# A nanobody against a winged helix DNA-binding domain-containing protein from Amycolatopsis

Target sequence: MTGGHPRRKLDDIIHSPVRLSVMAVLAVTDEVDFRYLKETVEVSDSLLSKHIAVLQNADYVNVTKGVARNRPTTWFSLTETGSAAYREYVSTLNQIIGNGTAEEKSDAS

Starting nanobody, numbered sequentially along the chain: QVQLVESGGGLVQAGGSLRLSCAASGSDEEYVLSGWYRQAPGKQRELVAAIIGLFLTKYADSVKGRFTLSRDNAKNTVYLQMNSLKPEDTAVYYCNVFDDPSYWGQGTQVTVSS

The two are predicted to dock like this:
């Protein structure tokens, strides 16, 4: 693959259907619990947990454990680092989508 | 390795409908970016519709309200439902996976007669 195409600038931590969707939900909400996030992105518990771990390890997502309605509950929110990374990801993504309105750049072959 | 197969094109009268399919094979992973482009003779390829992540969609202004993009995650297939077709929709339609922007399928011809 040759350099210069915006796709290569996409943050691989975010560049996943599940992780992008998680980040997008968290970008428009203050804090959400596991059940809400799972139902919104419609994946299994184990798959969601796997992707959350990737985001948490990158310091993009806060994981807060506590109790709600007498039940153990886990909440998620973006860190400042995660919020900034998401905004940059979206900026790069929009550049890629805009470039697709012509034939893939012939000089990039 | 991912392979994309477009299908569902054909000849249809103006006002008619077609459903295009893009089946992906060779990977269990869902794509972050996928969508449809089209190219009419003598014109540049243009975006028709895209799915971003699991549920965000974007449509070209010329097709909003007439075309609907959907995905069947179980079959790893993206569909483009095209209604109220017009002669200006005549083009070769290409499925593209933006994760590898150098890859384009063979395309499927859509021809709309007046």
């Amino acid at each position: 693959m040759t350099g210069g195409h915006p796709r290569r600038k996409l943050d691989d931590i975010i560049h996943s259907p599940v992780r992008l969707s998680v980040m997008a939900v968290l970008a428009v909400t203050d804090e959400v619990d596991f059940r809400y996030l799972k139902e919104t992105v419609e994946v299994s518990d184990s798959l969601l947990s796997k992707h959350i771990a990737v985001l948490q390890n990158a310091d993009y997502v806060n994981v807060t454990k506590g109790v709600a309605r007498n039940r153990p509950t886990t909440w998620f929110s973006l860190t400042e680092t995660g919020s900034a990374a998401y905004r940059e990801y979206v900026s790069t993504l929009n550049q890629i989508i805009g470039n697709g309105t012509a034939e893939e750049k012939s000089d990039a072959s | 390795q991912v392979q994309l197969v477009e299908s569902g094109g054909g000849l249809v009268q103006a006002g008619g409908s077609l459903r295009l399919s893009c089946a992906a094979s060779g990977s269990d992973e869902e794509y972050v970016l996928s969508g449809w482009y089209r190219q009419a003779p003598g014109k540049q390829r243009e975006l028709v519709a895209a799915i971003i992540g699991l549920f965000l969609t974007k449509y070209a202004d010329s097709v909003k309200g007439r075309f609907t993009l959907s995905r069947d995650n179980a079959k790893n297939t993206v569909y483009l439902q095209m209604n109220s077709l017009k002669p200006e929709d005549t083009a070769v339609y290409y499925c593209n996976v933006f994760d590898d922007p150098s890859y384009w399928g063979q395309g499927t011809q859509v021809t709309v007669s007046s």

All structures and binding outcomes here come from computation, not from measurement.

## The binder's CDR loops

The first variant combines L33H in CDR1 with L54Y in CDR2 and ranks worse than the starting design, which remains the incumbent. Both substitutions trade leucine for a more polar ring. Neither design settles into a reliable pose, so contacts cannot explain the difference.

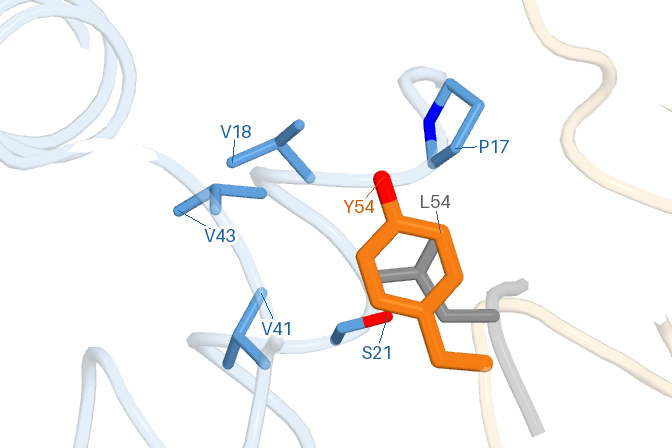
L54Y near target Pro17, Val18, Ser21, Val41 and Val43, with the old side chain gray, the new one orange and target residues blue. Each close-up shows one of several predicted models, with close polar atoms joined by dashes; the text counts only contacts that most of the models share.

G53D in CDR2, paired with Y103R in CDR3, is computed to be unfavorable. The pair adds charges while removing a flexible glycine and an aromatic ring. Placement on the target stays uncertain, and the cost cannot be assigned to either change.

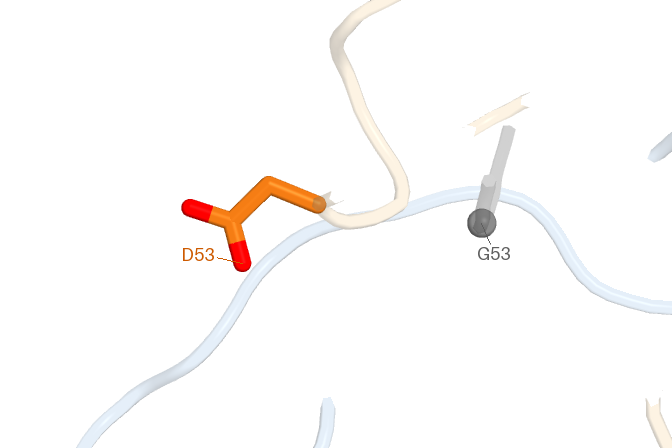
G53D, with the old binder laid onto the new pose and no target residue close enough to draw.

At the same positions, G53P with Y103L also ranks worse, again without a dependable pose. These replacements are uncharged, so charge alone is unlikely to account for both results. Each variant gives up the backbone freedom of binder Gly53 and the ring of binder Tyr103, and either loss could matter.

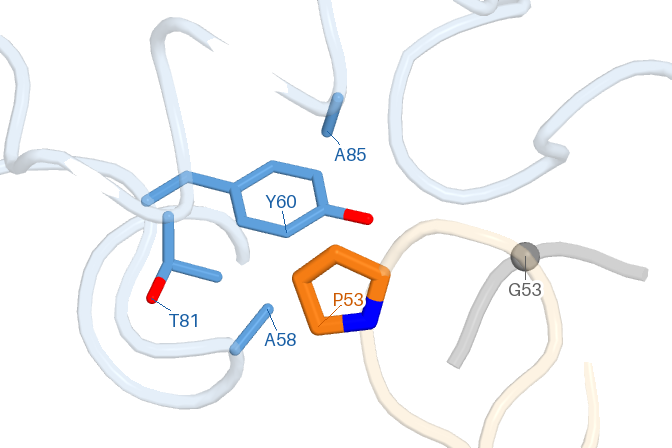
G53P near target Ala58, Tyr60, Thr81 and Ala85, with the old binder laid onto the new pose.

S102H, alone in CDR3, is expected to hurt. An imidazole ring replaces a small hydroxyl side chain, but the model identifies no trustworthy contacts for either.

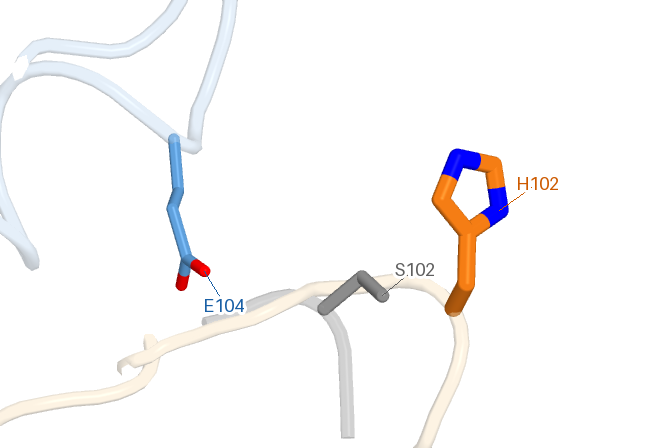
S102H beside target Glu104.

With V32Y in CDR1, the nanobody is predicted to bind more weakly. Tyrosine needs much more room than valine, although the unresolved pose leaves crowding as only a possible cause.

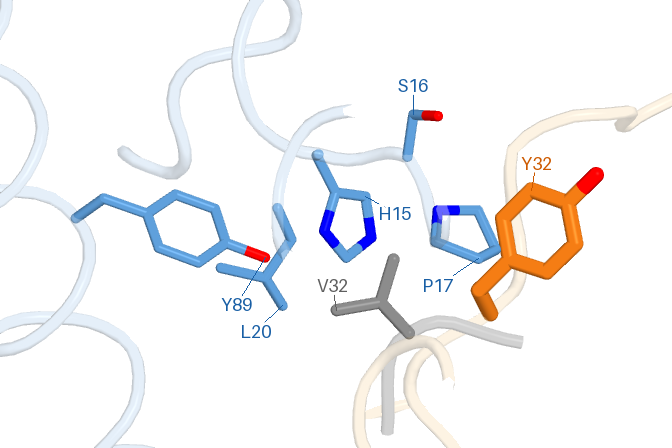
V32Y near target His15, Ser16, Pro17, Leu20 and Tyr89.

The next variant joins L33I in CDR1 to F55I in CDR2. It ranks better and becomes the incumbent. A defined pose now appears, with binder Ile33 resting against target Leu93 and binder Ile55 against target Ser21 and Thr40. Isoleucine is hydrophobic like both residues it replaces, but branches closer to the backbone, and that shape may suit these helical surfaces. The two substitutions share the credit.

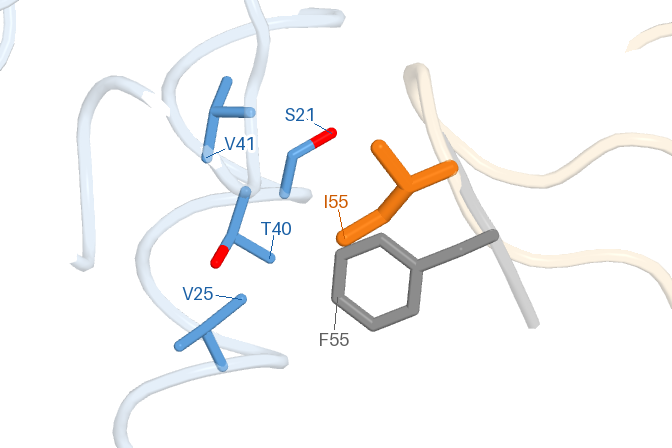
F55I among target Ser21, Val25, Thr40 and Val41.

## Around target His15 and Pro17

G53R ranks far worse than this incumbent. Binder Gly53 lies just within reach of target Pro17, Leu20 and Ser21, and with arginine there the pose becomes unreliable. The site probably leaves little room for a side chain, or needs a backbone shape that glycine adopts easily. Either reading fits the earlier variants carrying aspartate and proline.

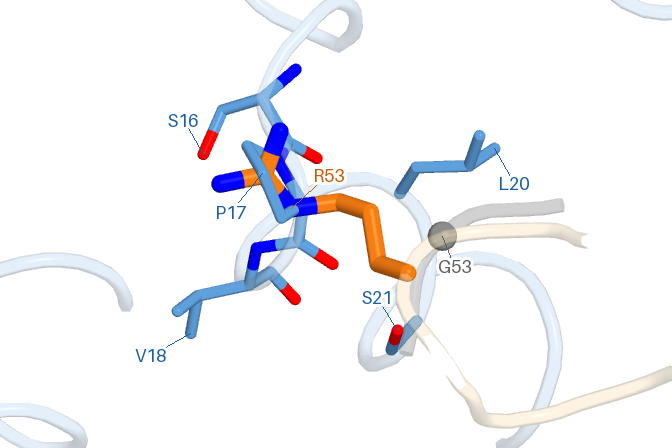
G53R laid onto the earlier design's pose, near target Ser16, Pro17, Val18, Leu20 and Ser21.

D99G in CDR3 is computed to be roughly neutral and is not retained. Binder Asp99 only grazes target Arg7, and glycine makes no lasting contact. The pose moves, and binder Tyr37 in the framework loses its packing against target Ile97. The aspartate side chain appears to contribute little.

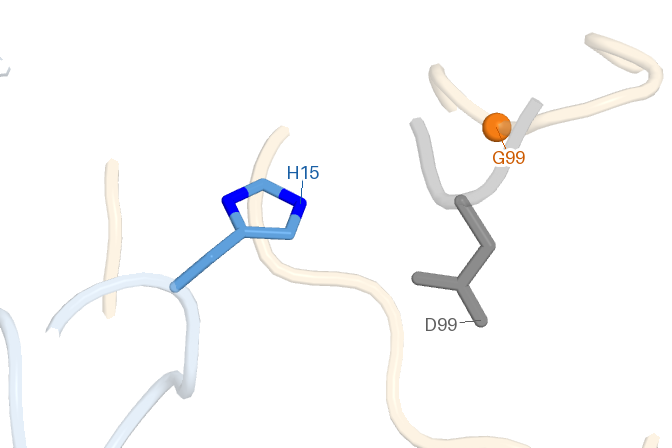
D99G beside target His15.

Reverting CDR1 with I33L while making F98Q in CDR3 is expected to hurt greatly. In the incumbent, binder Ile33 meets target Leu93, while binder Phe98 lies against target Leu10, His15, Ile96 and Ile97. The variant has no well-defined pose. Polar glutamine is plausibly a poor match for this largely hydrophobic patch, but the return to leucine may also contribute.

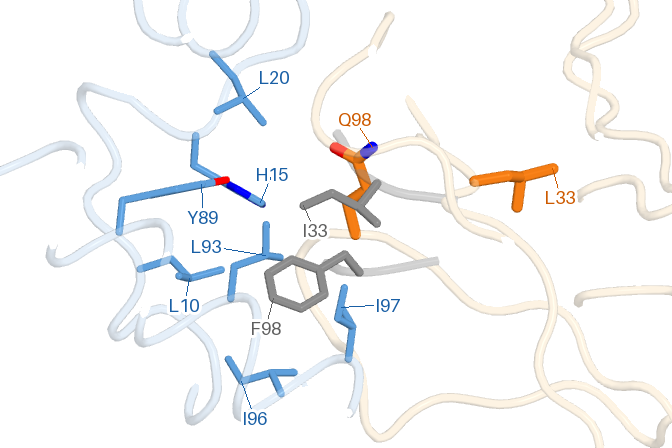
F98Q and I33L laid onto the earlier design's pose, near target Leu10, His15, Leu93, Ile96 and Ile97.

A variant carrying V32I and P101A is predicted to bind much more weakly, and its placement is uncertain. Binder Val32 fits against target His15, Ser16 and Pro17, whereas binder Pro101 in CDR3 has no persistent partner. The extra carbon of isoleucine may overfill a snug site, though alanine could also alter the shape of CDR3.

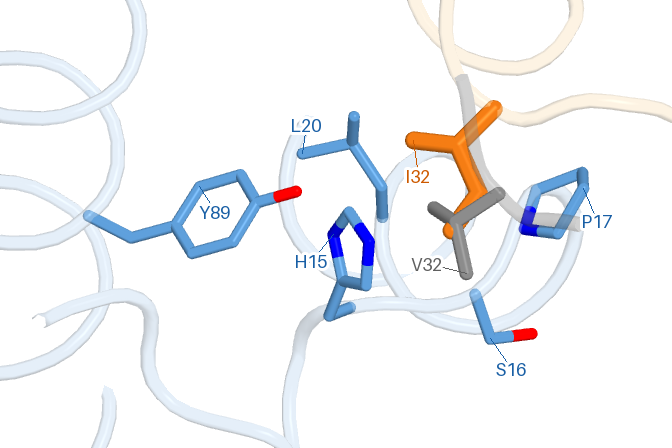
V32I near target His15, Ser16, Pro17, Leu20 and Tyr89.

F98Y together with S102Y is computed to be strongly unfavorable. Binder Ser102 has no regular contact to lose, but binder Phe98 occupies the patch around target Leu10 and Ile96, and the variant cannot be placed reliably. Burying a hydroxyl there could be costly, consistent with the glutamine result. Bulk at position 102 is another candidate, since histidine there also ranks worse.

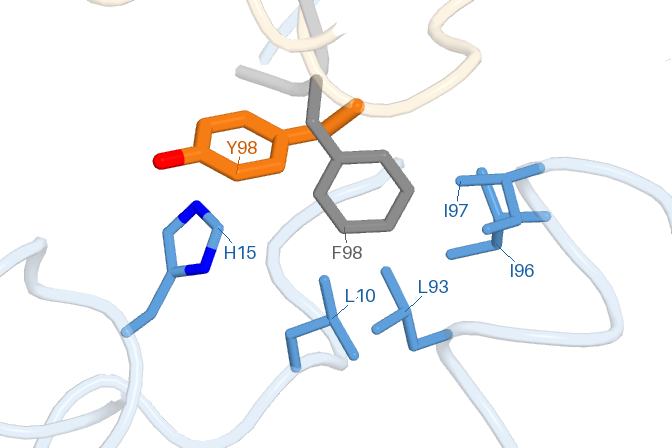
F98Y laid onto the earlier design's pose, near target Leu10, His15, Leu93, Ile96 and Ile97.

Combining V32I with L56M in CDR2 ranks far worse. Both changes keep hydrophobic character, yet the pose that holds binder Val32 by target Pro17 and binder Leu56 on target Ala24 is no longer secure. Isoleucine at position 32 is a recurring suspect, although this pair cannot separate its effect from that of methionine.

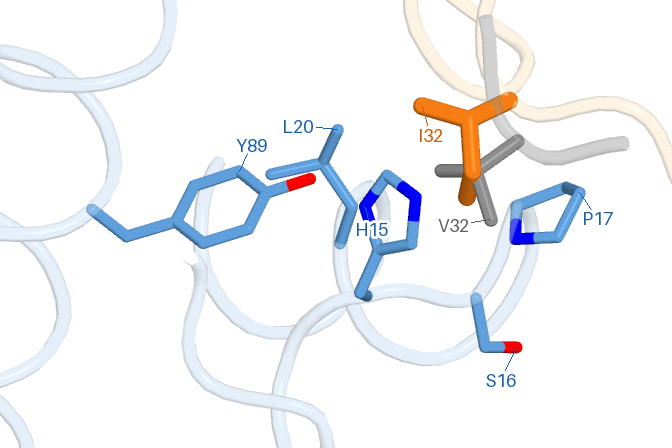
V32I beside target His15, Ser16 and Pro17, with Leu20 and Tyr89 also drawn.

V32I with P101N is predicted to bind more weakly than the incumbent. Once more, an arrangement with binder Val32 against target His15, Ser16 and Pro17 gives way to an uncertain one. V32I now appears in poorer variants with three different partners. Together with V32Y, this suggests a size limit at position 32.

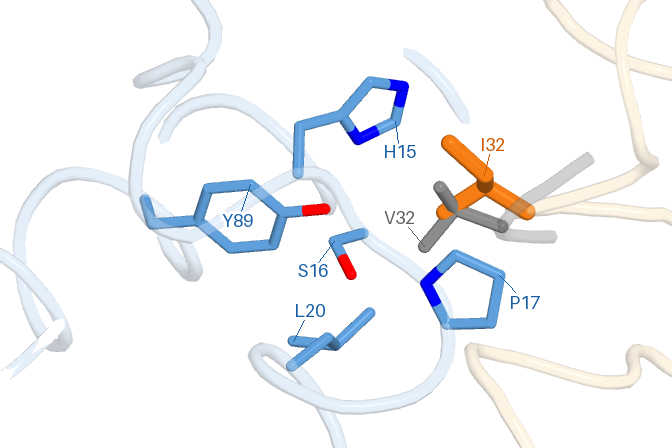
V32I and the nearby target residues His15, Ser16, Pro17, Leu20 and Tyr89.

## The rim of the interface

Y31F in CDR1 plus L56M is computed to be favorable, and both substitutions enter the incumbent. Binder residue 31 merely brushes target Pro17, with or without its hydroxyl. Binder Met56 keeps leucine's contact with target Ala24 and also reaches target Leu20, while the pose adjusts and binder Tyr37 stops packing against target Ile97. The longer, flexible methionine may cover the helix better, though its effect is not isolated from Y31F. Its presence here strengthens the suspicion that V32I drives the earlier loss with L56M.

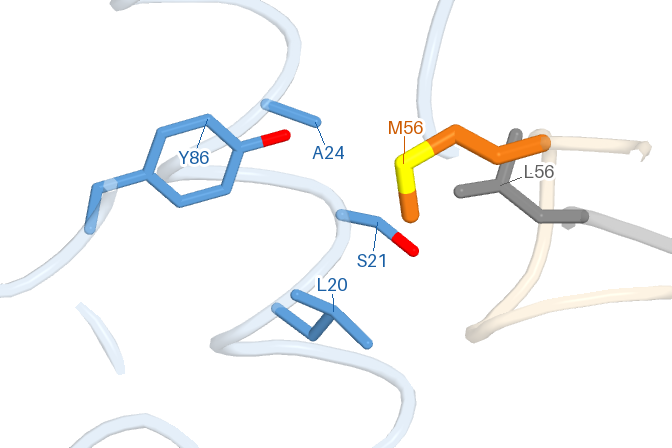
L56M near target Leu20, Ser21, Ala24 and Tyr86.

P101N on its own ranks far better and is carried forward. Neither proline nor asparagine holds a steady contact with the target, so the benefit seems indirect. As the pose shifts, the backbone of binder Asp99 gains a hydrogen bond to target His15 and binder Ile55 reaches target Val41, while binder Ile52 leaves target Leu93. Removing the proline ring may let CDR3 adopt a better fit. The poorer variants with alanine or asparagine here both contain V32I and lack Y31F and L56M, which could explain the contrast.

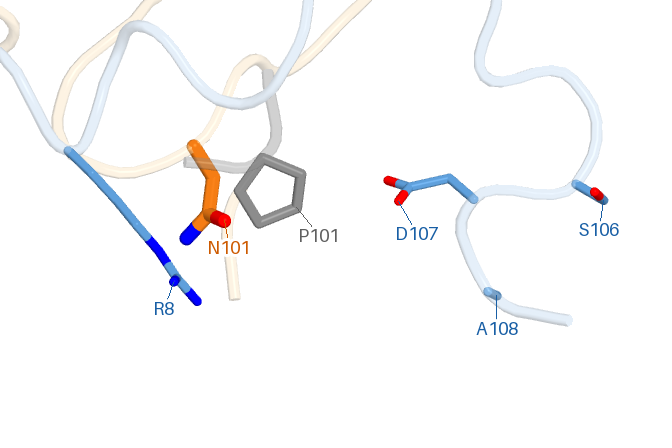
P101N with target Arg8, Ser106, Asp107 and Ala108.

## Beside target Leu93 and Ile97

I52L in CDR2 with D99G leaves the ranking about the same, so the incumbent stands. Binder Leu52 touches target Leu93 as well as Ile97, where isoleucine meets only Ile97. Binder Gly99 keeps the backbone hydrogen bond to target His15 and adds one to target Arg7. Backbone bonds do not require a side chain, which may explain the tolerance of glycine, but the added contacts bring no clear gain.

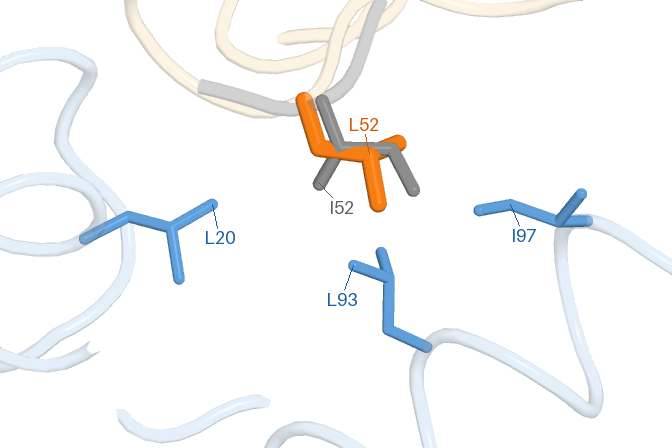
I52L near target Leu20, Leu93 and Ile97.

Taken alone, I52L is expected to make little difference and is likewise set aside. Leucine again spans target Leu93 and Ile97, and binder Asp100 gains a hydrogen bond to target His15. However, binder Ile55 loses target Val41 and binder Met56 loses target Leu20. Gains on one side of the interface may simply offset losses on the other.

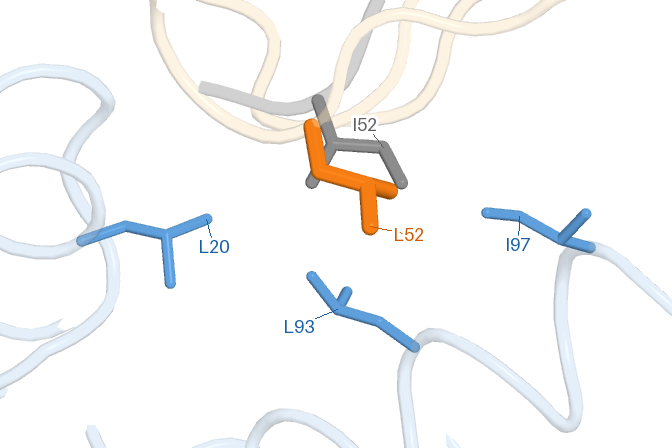
I52L alone, with target Leu20, Leu93 and Ile97.

## The interface as a whole

The best design carries Y31F, L33I, F55I, L56M and P101N. It ranks far better than the starting nanobody, and its interface is predicted with confidence.

Final sequence: QVQLVESGGGLVQAGGSLRLSCAASGSDEEFVISGWYRQAPGKQRELVAAIIGLIMTKYADSVKGRFTLSRDNAKNTVYLQMNSLKPEDTAVYYCNVFDDNSYWGQGTQVTVSS

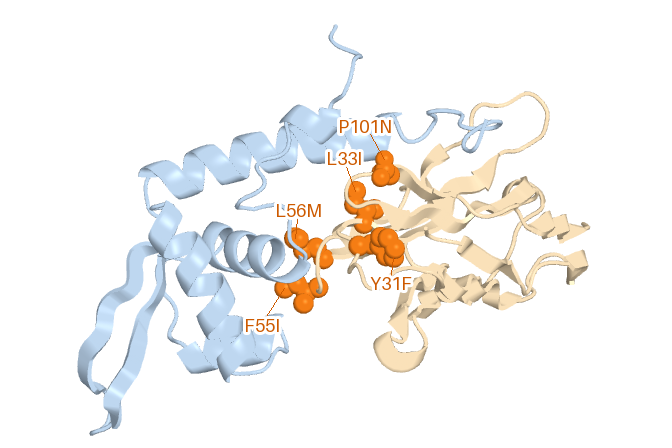
The final complex, with the target pale blue, the binder pale orange and side chains that differ from the start shown as orange spheres.

The predictions favor closely fitted hydrophobic side chains on two neighboring target surfaces. On the first, binder Ile33, Leu47 and Ile52 gather around target Ile97, with Ile33 also meeting target Leu93, while binder Phe98 covers target Arg7, Leu10, His15 and Ile96. On the second, binder Val32 sits against target His15, Ser16 and Pro17, and binder Leu54 against target Pro17 and Val18. Binder Ile55 extends this surface to target Ser21, Thr40 and Val41, and binder Met56 to target Leu20 and Ala24.

Polar contacts complete the modelled fit. The backbones of binder Leu54 and Asp99 hydrogen-bond to target Ser21 and His15, respectively. Binder Tyr37 bonds to the backbone of target Ile97, and binder Asp100 forms a salt bridge with target Arg7.

On the binder, the predictions favor keeping glycine at 53 and valine at 32, and choosing asparagine over proline at 101. Position 52 accepts isoleucine or leucine, and position 99 aspartate or glycine. They argue against a side chain at 53, extra bulk at 32 or 102 and added polarity at 98, with the caution that the evidence at 98 comes only from paired substitutions.